Redesigning a minibinder against a FeoA-like domain protein, variant by variant

The target is the ferrous iron transporter FeoA-like domain-containing protein from Chloroflexota (the sequence may be one domain of it).

Target sequence: MIPLIQLQMGQSGMVRALHGGRHFVGRLAALGFTPGAPVTIVRNNGFGPIIVTVRDTQIALGRGEARRILVLLAEGQNGVTTG

Starting design, a 94-residue minibinder: MDMYEIGKEILKTKDVKKLEKILKVFDELFKELIKKQPDDEEKKKREYRRLRRKFLKEKTPKSLFELFRFLSENFTFNGILPKYERKHEEVLNQ

This is the structural model for those sequences.
Amino acid sequence: MIPLIQLQMGQSGMVRALHGGRHFVGRLAALGFTPGAPVTIVRNNGFGPIIVTVRDTQIALGRGEARRILVLLAEGQNGVTTG
Amino acid sequence: MDMYEIGKEILKTKDVKKLEKILKVFDELFKELIKKQPDDEEKKKREYRRLRRKFLKEKTPKSLFELFRFLSENFTFNGILPKYERKHEEVLNQ
């Protein structure tokens, strides 16, 4: 289980947990970041918001927000380490 | 969509009057973001004010970039980003 911010462009993960207060968790869940939702990284440029796809919608997340979204890497992606 | 480019242009900007105009755009952006995304609102307001005050004292590209980074770290930008990217571009091109 890893923070969403650590996924590379084109990689996908499934949301496992969100770390934050009630308002943060509720807001992100309303955007589609709920347990089991697949998320794909569209752009991650080092600073500035990261762009991901969730529920067929592109979302521009703050990088600090992406650190608080924990995912399981999709099976078969890279396969470098158990994930 | 040009938030990455805006950050790079801030660091290159030597004209303090331009930096102050960009601060005004950041103020508008922060007000809209915090209204729509009130999680940790009081902490975010305190940190924004601290970084804003630091810029007003130092008046350097680096201090304004810290404020840019704060905004880029702590908010979701869907729905309003193109509007503010255009406002920043207009200031930077003056």
């Amino acid at each position: 289980m890893i923070p969403l911010i650590q996924l590379q462009m084109g990689q996908s993960g499934m949301v496992r947990a969100l770390h934050g207060g009630r308002h943060f968790v509720g807001r992100l869940a309303a955007l589609g970041f709920t347990p089991g939702a697949p998320v794909t990284i569209v752009r991650n440029n080092g600073f500035g918001p990261i762009i991901v796809t969730v529920r067929d919608t592109q979302i521009a997340l703050g990088r600090g927000e992406a650190r608080r979204i924990l995912v399981l890497l999709a099976e078969g992606q890279n396969g470098v380490t158990t994930g | 969509m040009d938030m990455y480019e805006i950050g790079k242009e801030i660091l290159k900007t030597k004209d303090v009057k331009k930096l102050e105009k960009i601060l005004k755009v950041f103020d508008e952006l922060f007000k809209e973001l915090i209204k729509k995304q009130p999680d940790d609102e009081e902490k975010k307001k305190r940190e924004y004010r601290r970084l804003r005050r630091k810029f007003l004292k130092e008046k350097t590209p680096k201090s304004l970039f810290e404020l840019f980074r704060f905004l880029s770290e702590n908010f979701t930008f869907n729905g309003i980003l193109p509007k503010y990217e255009r406002k920043h571009e207009e200031v930077l091109n003056q």

No laboratory measurements went into any of this: the structures and the effects on binding are all computational predictions.

1. The template, meaning the best design so far, is the starting design here, and the variant is F77R. Phe77 sits in a binder loop, where its side chain packs on the target's Pro49 and its backbone pairs by hydrogen bond with the backbone of the target's Ala60. For binding to the target, F77R is predicted to be strongly detrimental. The model gives no trustworthy pose for Arg77, so its new contacts can't be read. The likely reason is that a long charged side chain is a poor substitute for an aromatic ring resting on a proline. The template stays as it was.

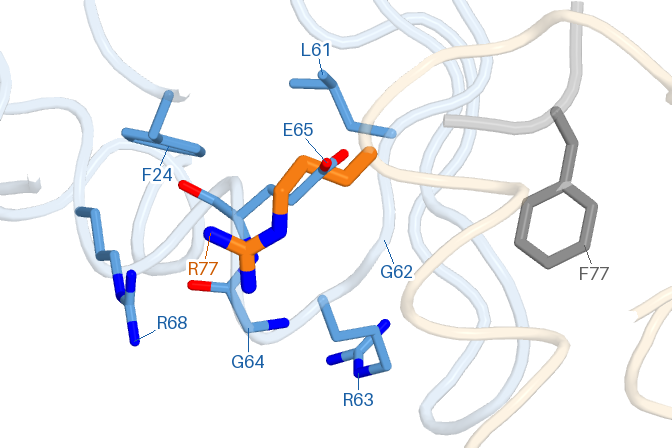
Close-up of F77R laid onto the earlier design's pose, with the old side chain gray, the new one orange and the target's residues blue, including Phe24, Leu61, Gly62, Arg63, Gly64, Glu65 and Arg68. Throughout, dashed lines are the polar contacts of just the one model drawn; the discussion ignores those that don't recur across predictions.

2. Next is F75V, on the same template. Phe75 is in the same binder loop, and its only listed contact is a backbone-to-backbone hydrogen bond with the target's Gly62. The F75V variant looks, by prediction, like a worse binder than the running best. Val75 has no reliably placed contacts. Valine is still hydrophobic but much smaller than phenylalanine, so lost bulk is a plausible cause, though the contacts alone don't prove it. The template is unchanged.

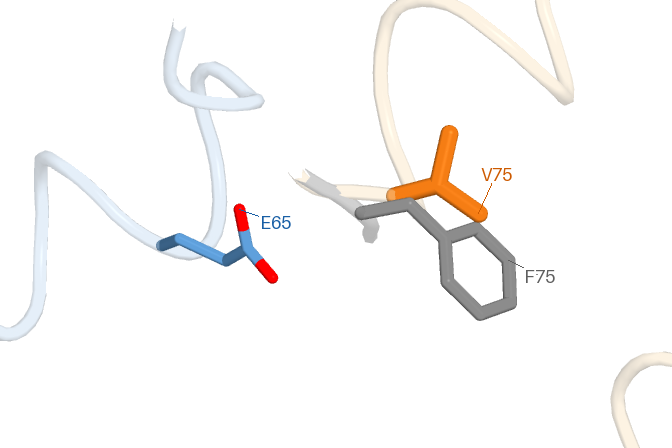
Close-up of F75V, with the target's Glu65 drawn.

3. F77K returns to the loop position that packs on the target's Pro49 and pairs with the backbone of Ala60. Should the binder carry F77K, its affinity for the target is predicted to fall sharply. Again the modelled pose is too uncertain to show what Lys77 would touch. As with arginine, a positive charge probably can't stand in for a greasy ring against Pro49. The template carries on without it.

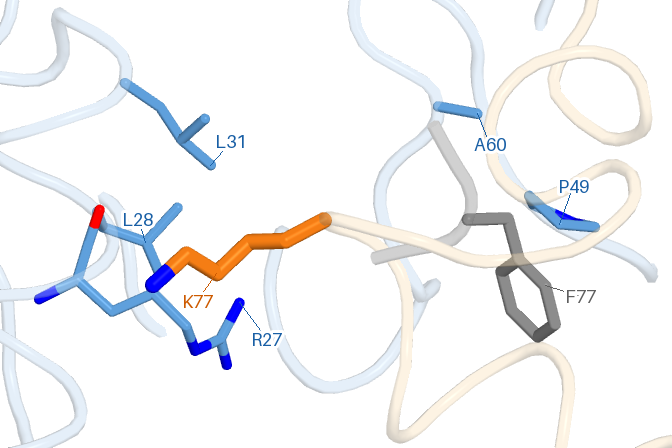
Close-up of F77K laid onto the earlier design's pose, with the target's Arg27, Leu28, Leu31, Pro49 and Ala60 drawn.

4. This variant combines D39E + F75Y. The binder's Asp39, in a loop, packs on the target's His23 and Phe24 and forms a salt bridge with Arg27; Phe75 has its backbone pairing with the target's Gly62. For binding to the target, D39E + F75Y is predicted to be roughly neutral. Glu39 keeps the salt bridge to Arg27 but no longer packs on His23 and Phe24, while Tyr75 keeps the backbone pairing. Glutamate carries the same charge as aspartate, which probably explains why the salt bridge survives. The two changes can't be judged separately here, and the template stays put.

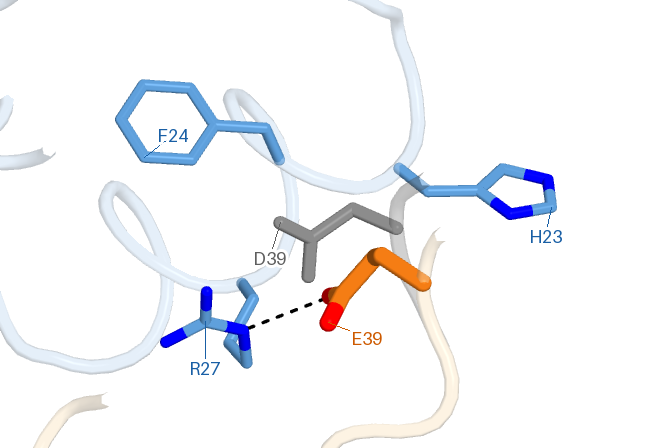
Close-up of D39E, with the target's His23, Phe24 and Arg27 drawn.

5. F77D + N78S alters two neighbouring loop residues. Phe77 has the contacts already described. Asn78 hydrogen-bonds to the backbone of the target's Gln58 and Ala60 and packs on Ile59. The F77D + N78S variant looks, by prediction, like a far worse binder than the running best. Neither new residue has a dependable modelled position. Putting a negative charge where an aromatic ring met Pro49 is a likely contributor, but the share owed to N78S is unknown. The template is kept.

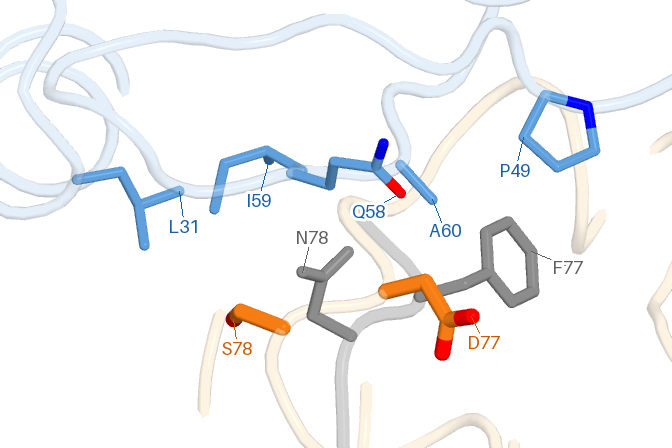
Close-up of F77D and N78S, with the target's Leu31, Pro49, Gln58, Ile59 and Ala60 drawn.

6. G7S is in the binder's first helix, where Gly7, having no side chain, makes only marginal contact with the target's Phe47. Should the binder carry G7S, its affinity for the target is predicted to rise. Ser7 now packs on Phe47, and the binder's Arg69 does too. On the other side of the ledger, Lys8 no longer packs on Phe47, Ser72 loses its backbone pairing with Arg63, and Glu73 loses its side-chain hydrogen bond to the backbone of Gly64. The gain probably comes from the small side chain filling space beside Phe47. This variant becomes the template, so Ser7 is carried forward.

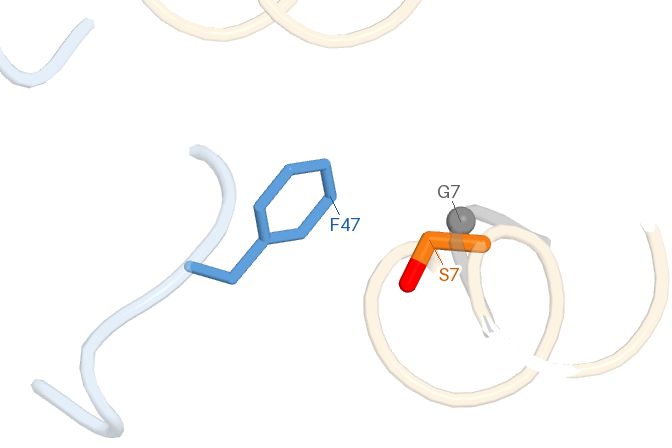
Close-up of G7S, with the target's Phe47 drawn.

7. F75Y now appears by itself, on the Ser7 template. Phe75 still has its backbone pairing with the target's Gly62. For binding to the target, F75Y is predicted to be detrimental. Tyr75 keeps that pairing, Ser72 and Glu73 regain the bonds to Arg63 and Gly64 lost in the previous variant, and Asp39 is no longer uncomfortably near the target's Glu65. So the contacts don't explain the drop; the added polar hydroxyl may suit the surroundings of this ring poorly. The Ser7 template remains.

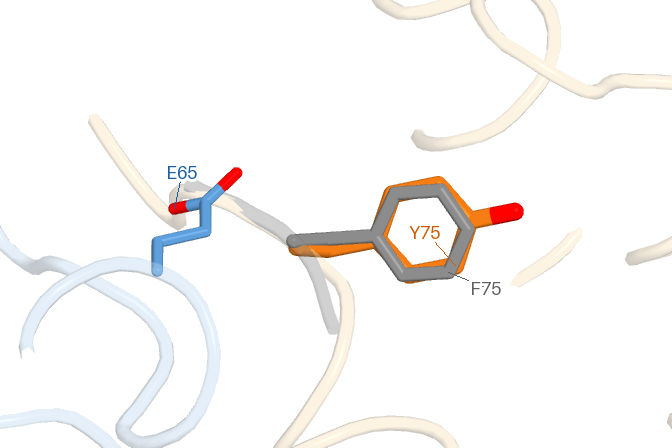
Close-up of F75Y, with the target's Glu65 drawn.

8. Q37N + P61A comes next. Gln37, in a binder loop, hydrogen-bonds to the target's Arg27 and packs on it; Pro61, in the fourth helix, has no steady contact with the target. The Q37N + P61A variant looks, by prediction, like a better binder than the running best. Asn37 keeps both contacts with Arg27, and Ala61 still touches nothing on the target. Elsewhere, Ser72 recovers its backbone pairing with Arg63, the binder's Glu85 gains a salt bridge with the target's Arg43, and Asp39 is no longer close to Glu65. That new pair of opposite charges may help, but the credit can't be divided between the two changes. Both go into the new template.

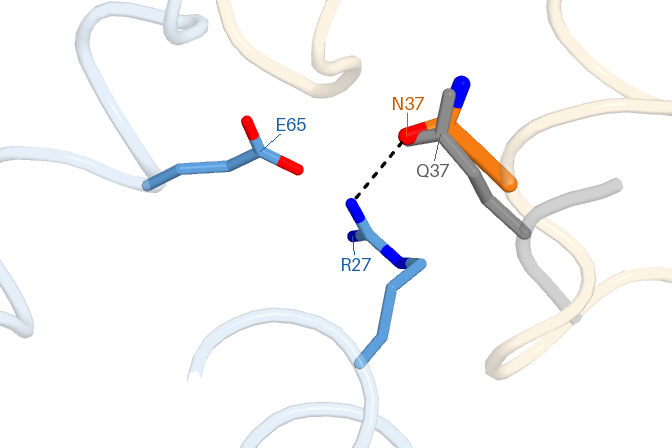
Close-up of Q37N, with the target's Arg27 and Glu65 drawn.

9. E73L changes a residue in the binder's fourth helix. Glu73 pairs with the backbone of the target's Gly64, hydrogen-bonds to that backbone through its side chain as well, and forms a salt bridge with Arg67. Should the binder carry E73L, its affinity for the target is predicted to fall sharply. No firm contacts can be assigned to Leu73. Leucine has no charge to offer Arg67, which is the simplest explanation. The template holds.

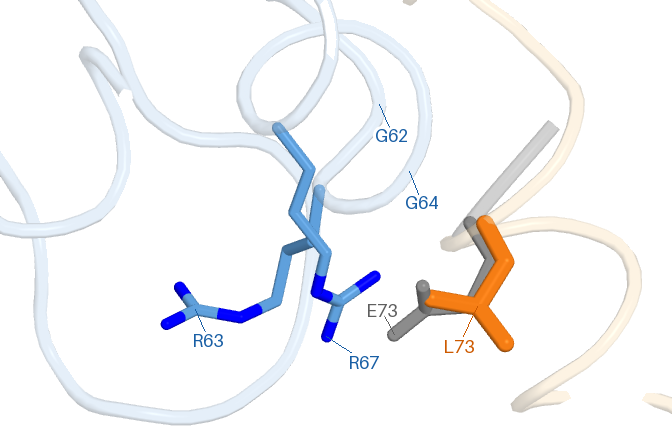
Close-up of E73L laid onto the earlier design's pose, with the target's Gly62, Arg63, Gly64 and Arg67 drawn.

10. L81F is in the binder's fifth helix, where Leu81 packs on the target's Ile51. For binding to the target, L81F is predicted to be strongly detrimental. Phe81 has no steady target contact, and the Ser72 pairing with Arg63 and the Glu85 salt bridge with Arg43 both disappear. The larger, flat ring probably doesn't fit where leucine did. The template is unaltered.

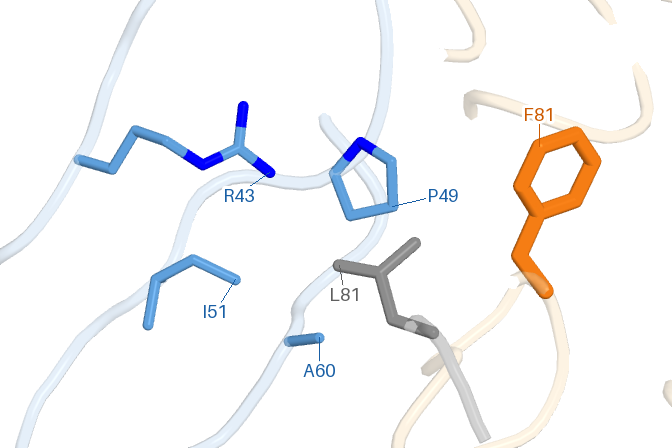
Close-up of L81F, with the target's Arg43, Pro49, Ile51 and Ala60 drawn.

11. K45E + P82L involves two residues with no steady target contact: Lys45 in the third helix and Pro82 in the fifth. The K45E + P82L variant looks, by prediction, like a better binder than the running best. Glu45 and Leu82 don't touch the target steadily either, so the contacts leave the gain unexplained. One possibility is that leucine suits a helix better than proline, but nothing here separates the two changes. Both are carried into the template.

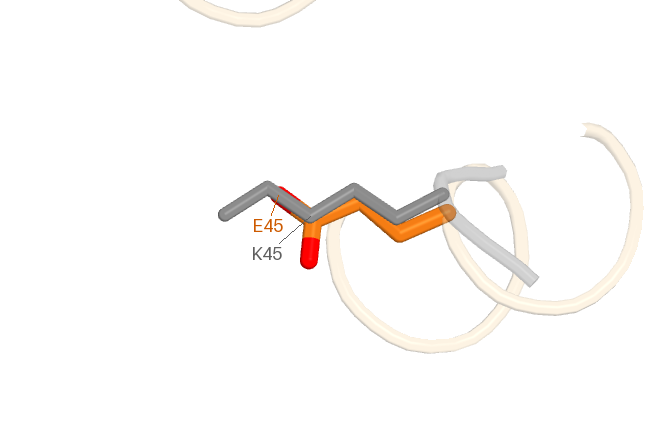
Close-up of K45E, with no target residue near enough to be drawn.

12. E73F revisits the fourth-helix glutamate, which in this template pairs with the backbone of the target's Gly64 and Glu65 and keeps its side-chain bond to Gly64 and its salt bridge with Arg67. Should the binder carry E73F, its affinity for the target is predicted to drop steeply. Phe73 can't be placed with any confidence. Like leucine, phenylalanine is hydrophobic and can't replace the charge facing Arg67. The template continues.

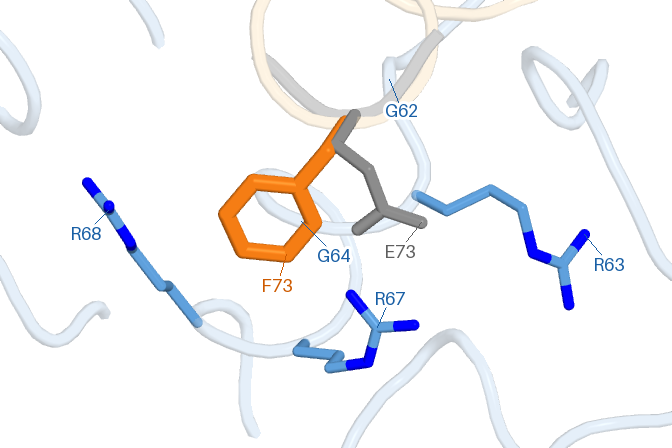
Close-up of E73F laid onto the earlier design's pose, with the target's Gly62, Arg63, Gly64, Arg67 and Arg68 drawn.

13. H88L is in the fifth helix, at a position where His88 has no steady contact with the target. For binding to the target, H88L is predicted to be beneficial. Leu88 makes no steady contact either, so the interface offers no explanation; an indirect effect through the binder's own fold is possible. Leu88 joins the template.

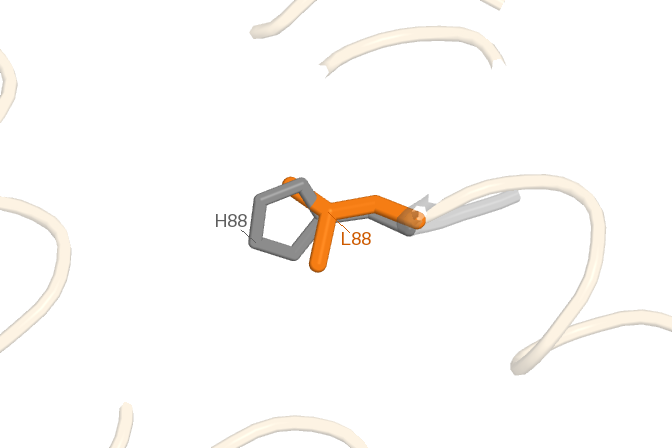
Close-up of H88L, with no target residue near enough to be drawn.

14. F77A + E85F pairs the loop phenylalanine, packed on the target's Pro49 and paired with the backbone of Ala60, with Glu85 of the fifth helix, which forms a salt bridge with the target's Arg43. The F77A + E85F variant looks, by prediction, like a much worse binder than the running best. Neither Ala77 nor Phe85 has a pose worth interpreting. Alanine removes the ring and phenylalanine removes the charge, so either change could be responsible. The template is retained.

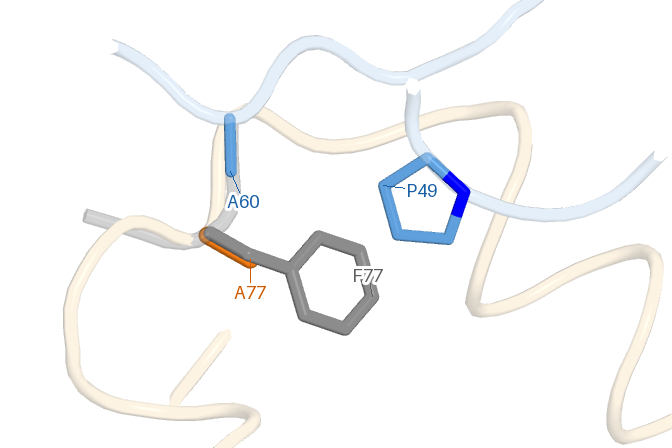
Close-up of F77A, with the target's Pro49 and Ala60 drawn.

15. N37R acts on the loop residue that hydrogen-bonds to and packs on the target's Arg27. Should the binder carry N37R, its affinity for the target is predicted to fall a great deal. Arg37 loses both contacts and is left with a hydrogen bond from its backbone to the target's His23. Asp39 gains a salt bridge with Arg68 and Leu81 packs on Ile51, but that evidently doesn't compensate. Two arginines repel each other, which probably explains the loss. The template stands.

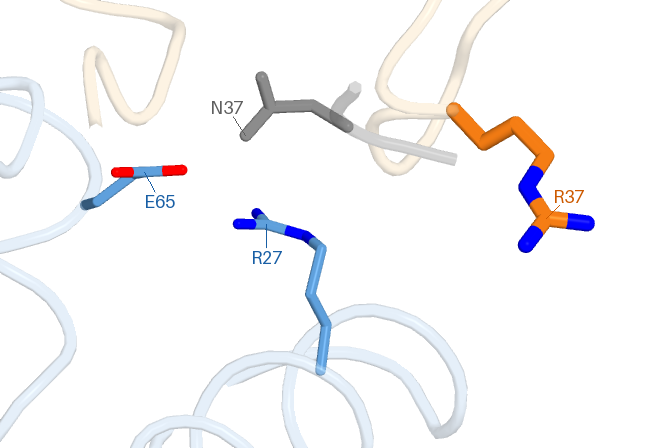
Close-up of N37R, with the target's Arg27 and Glu65 drawn.

16. F75S puts a small polar residue at the loop position that pairs with the backbone of the target's Gly62. For binding to the target, F75S is predicted to be strongly detrimental. The model can't settle on contacts for Ser75. Serine lacks both the size and the hydrophobic character of phenylalanine, and this is a bigger predicted loss than valine gave on the earlier template. Phe75 stays in the template.

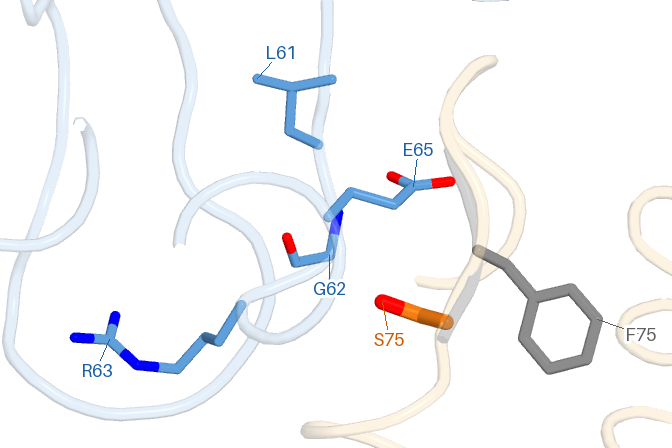
Close-up of F75S, with the target's Leu61, Gly62, Arg63 and Glu65 drawn.

17. E73K + E85D changes both acids that form salt bridges: Glu73 with the target's Arg67, alongside its backbone bonds to Arg63, Gly64 and Glu65, and Glu85 with Arg43. The E73K + E85D variant looks, by prediction, like a far poorer binder than the running best. Neither Lys73 nor Asp85 is placed reliably. Lysine would set a positive charge against Arg67, a probable cause, though E85D can't be cleared. The template is still the same.

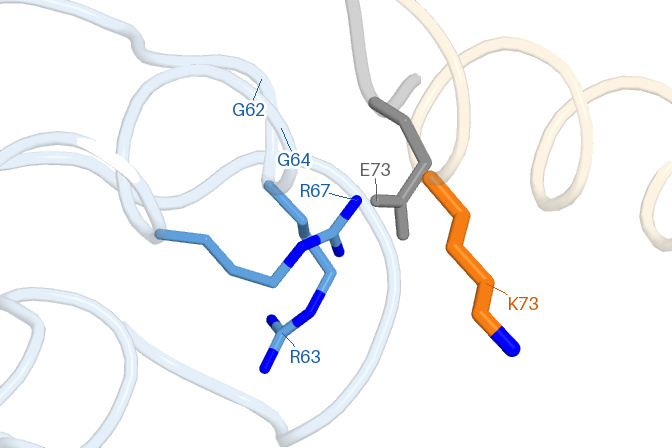
Close-up of E73K, with the target's Gly62, Arg63, Gly64 and Arg67 drawn.

18. S7D + F65K alters two residues, in the first and fourth helices, that both pack on the target's Phe47. Should the binder carry S7D + F65K, its affinity for the target is predicted to hold about steady. Asp7 still packs on Phe47, while Lys65 makes only passing contact. The binder's Asp2 gains a salt bridge with the target's Arg43, and Leu81 packs on Ile51. Those gains may offset the weakened packing. With no clear advantage, the variant is not carried forward.

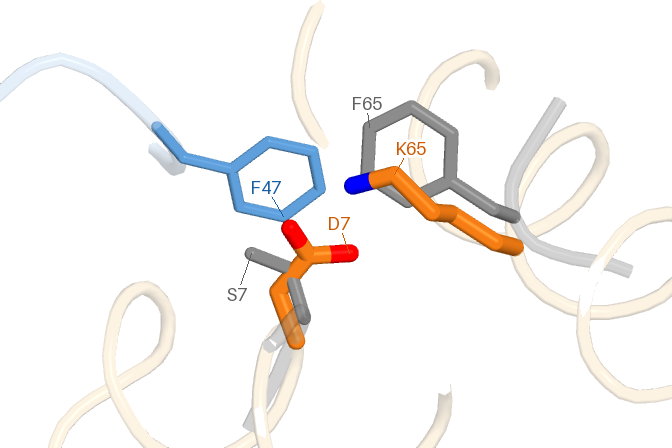
Close-up of S7D and F65K, with the target's Phe47 drawn.

19. D39E + F75P joins a change at the aspartate that salt-bridges the target's Arg27 to one at the phenylalanine that pairs with Gly62. For binding to the target, D39E + F75P is predicted to be strongly detrimental. Neither residue's contacts can be read with confidence. Proline is rigid and has no backbone N-H, so it may disturb the loop. D39E was tolerated alongside F75Y on the starting design, which makes F75P the likelier culprit without proving it.

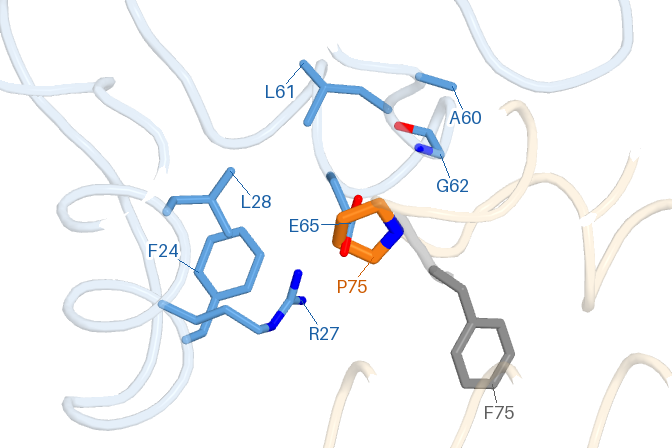
Close-up of F75P laid onto the earlier design's pose, with the target's Phe24, Arg27, Leu28, Ala60, Leu61, Gly62 and Glu65 drawn.

The overall best is therefore the H88L variant, which differs from the starting design by G7S, Q37N, K45E, P61A, P82L and H88L. It is predicted to bind far better than the start, in a confidently modelled pose.

Final design: MDMYEISKEILKTKDVKKLEKILKVFDELFKELIKKNPDDEEKKEREYRRLRRKFLKEKTAKSLFELFRFLSENFTFNGILLKYERKLEEVLNQ

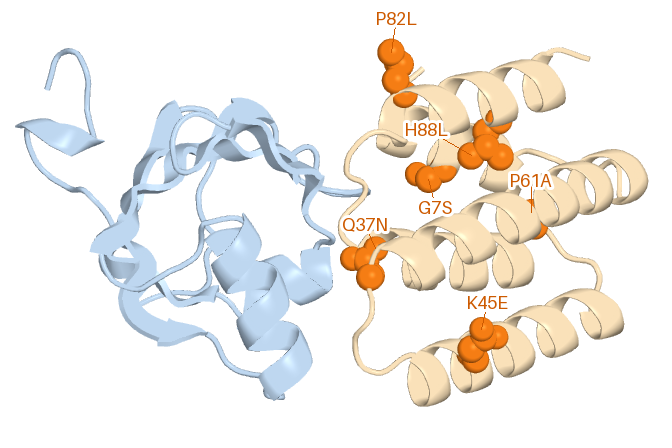
The whole final complex, with the target pale blue, the binder pale orange and the side chains that differ from the start shown as orange spheres.

What does this target want from a binder? The predictions favor a large hydrophobic ring at position 77, against the target's Pro49: arginine and lysine each do badly there alone, and aspartate and alanine do badly in company. They favor phenylalanine at 75, although its only listed contact is through the backbone; valine and tyrosine lose ground, serine loses more, and proline is suspect. Glutamate at 73 should stay, since it faces Arg67 and neither hydrophobic residues nor lysine replace it. Near Arg27, a small polar side chain at 37 works and a positive charge doesn't, while the acid at 39 looks useful but was never tested alone. Leucine at 81 is preferred to phenylalanine. Around Phe47, serine at 7 helps, and the region seems fairly forgiving. Glu85 plausibly helps by pairing with Arg43, but no variant isolates it. Finally, residues away from the interface deserve attention: H88L is predicted to help by itself, for reasons the contacts don't reveal.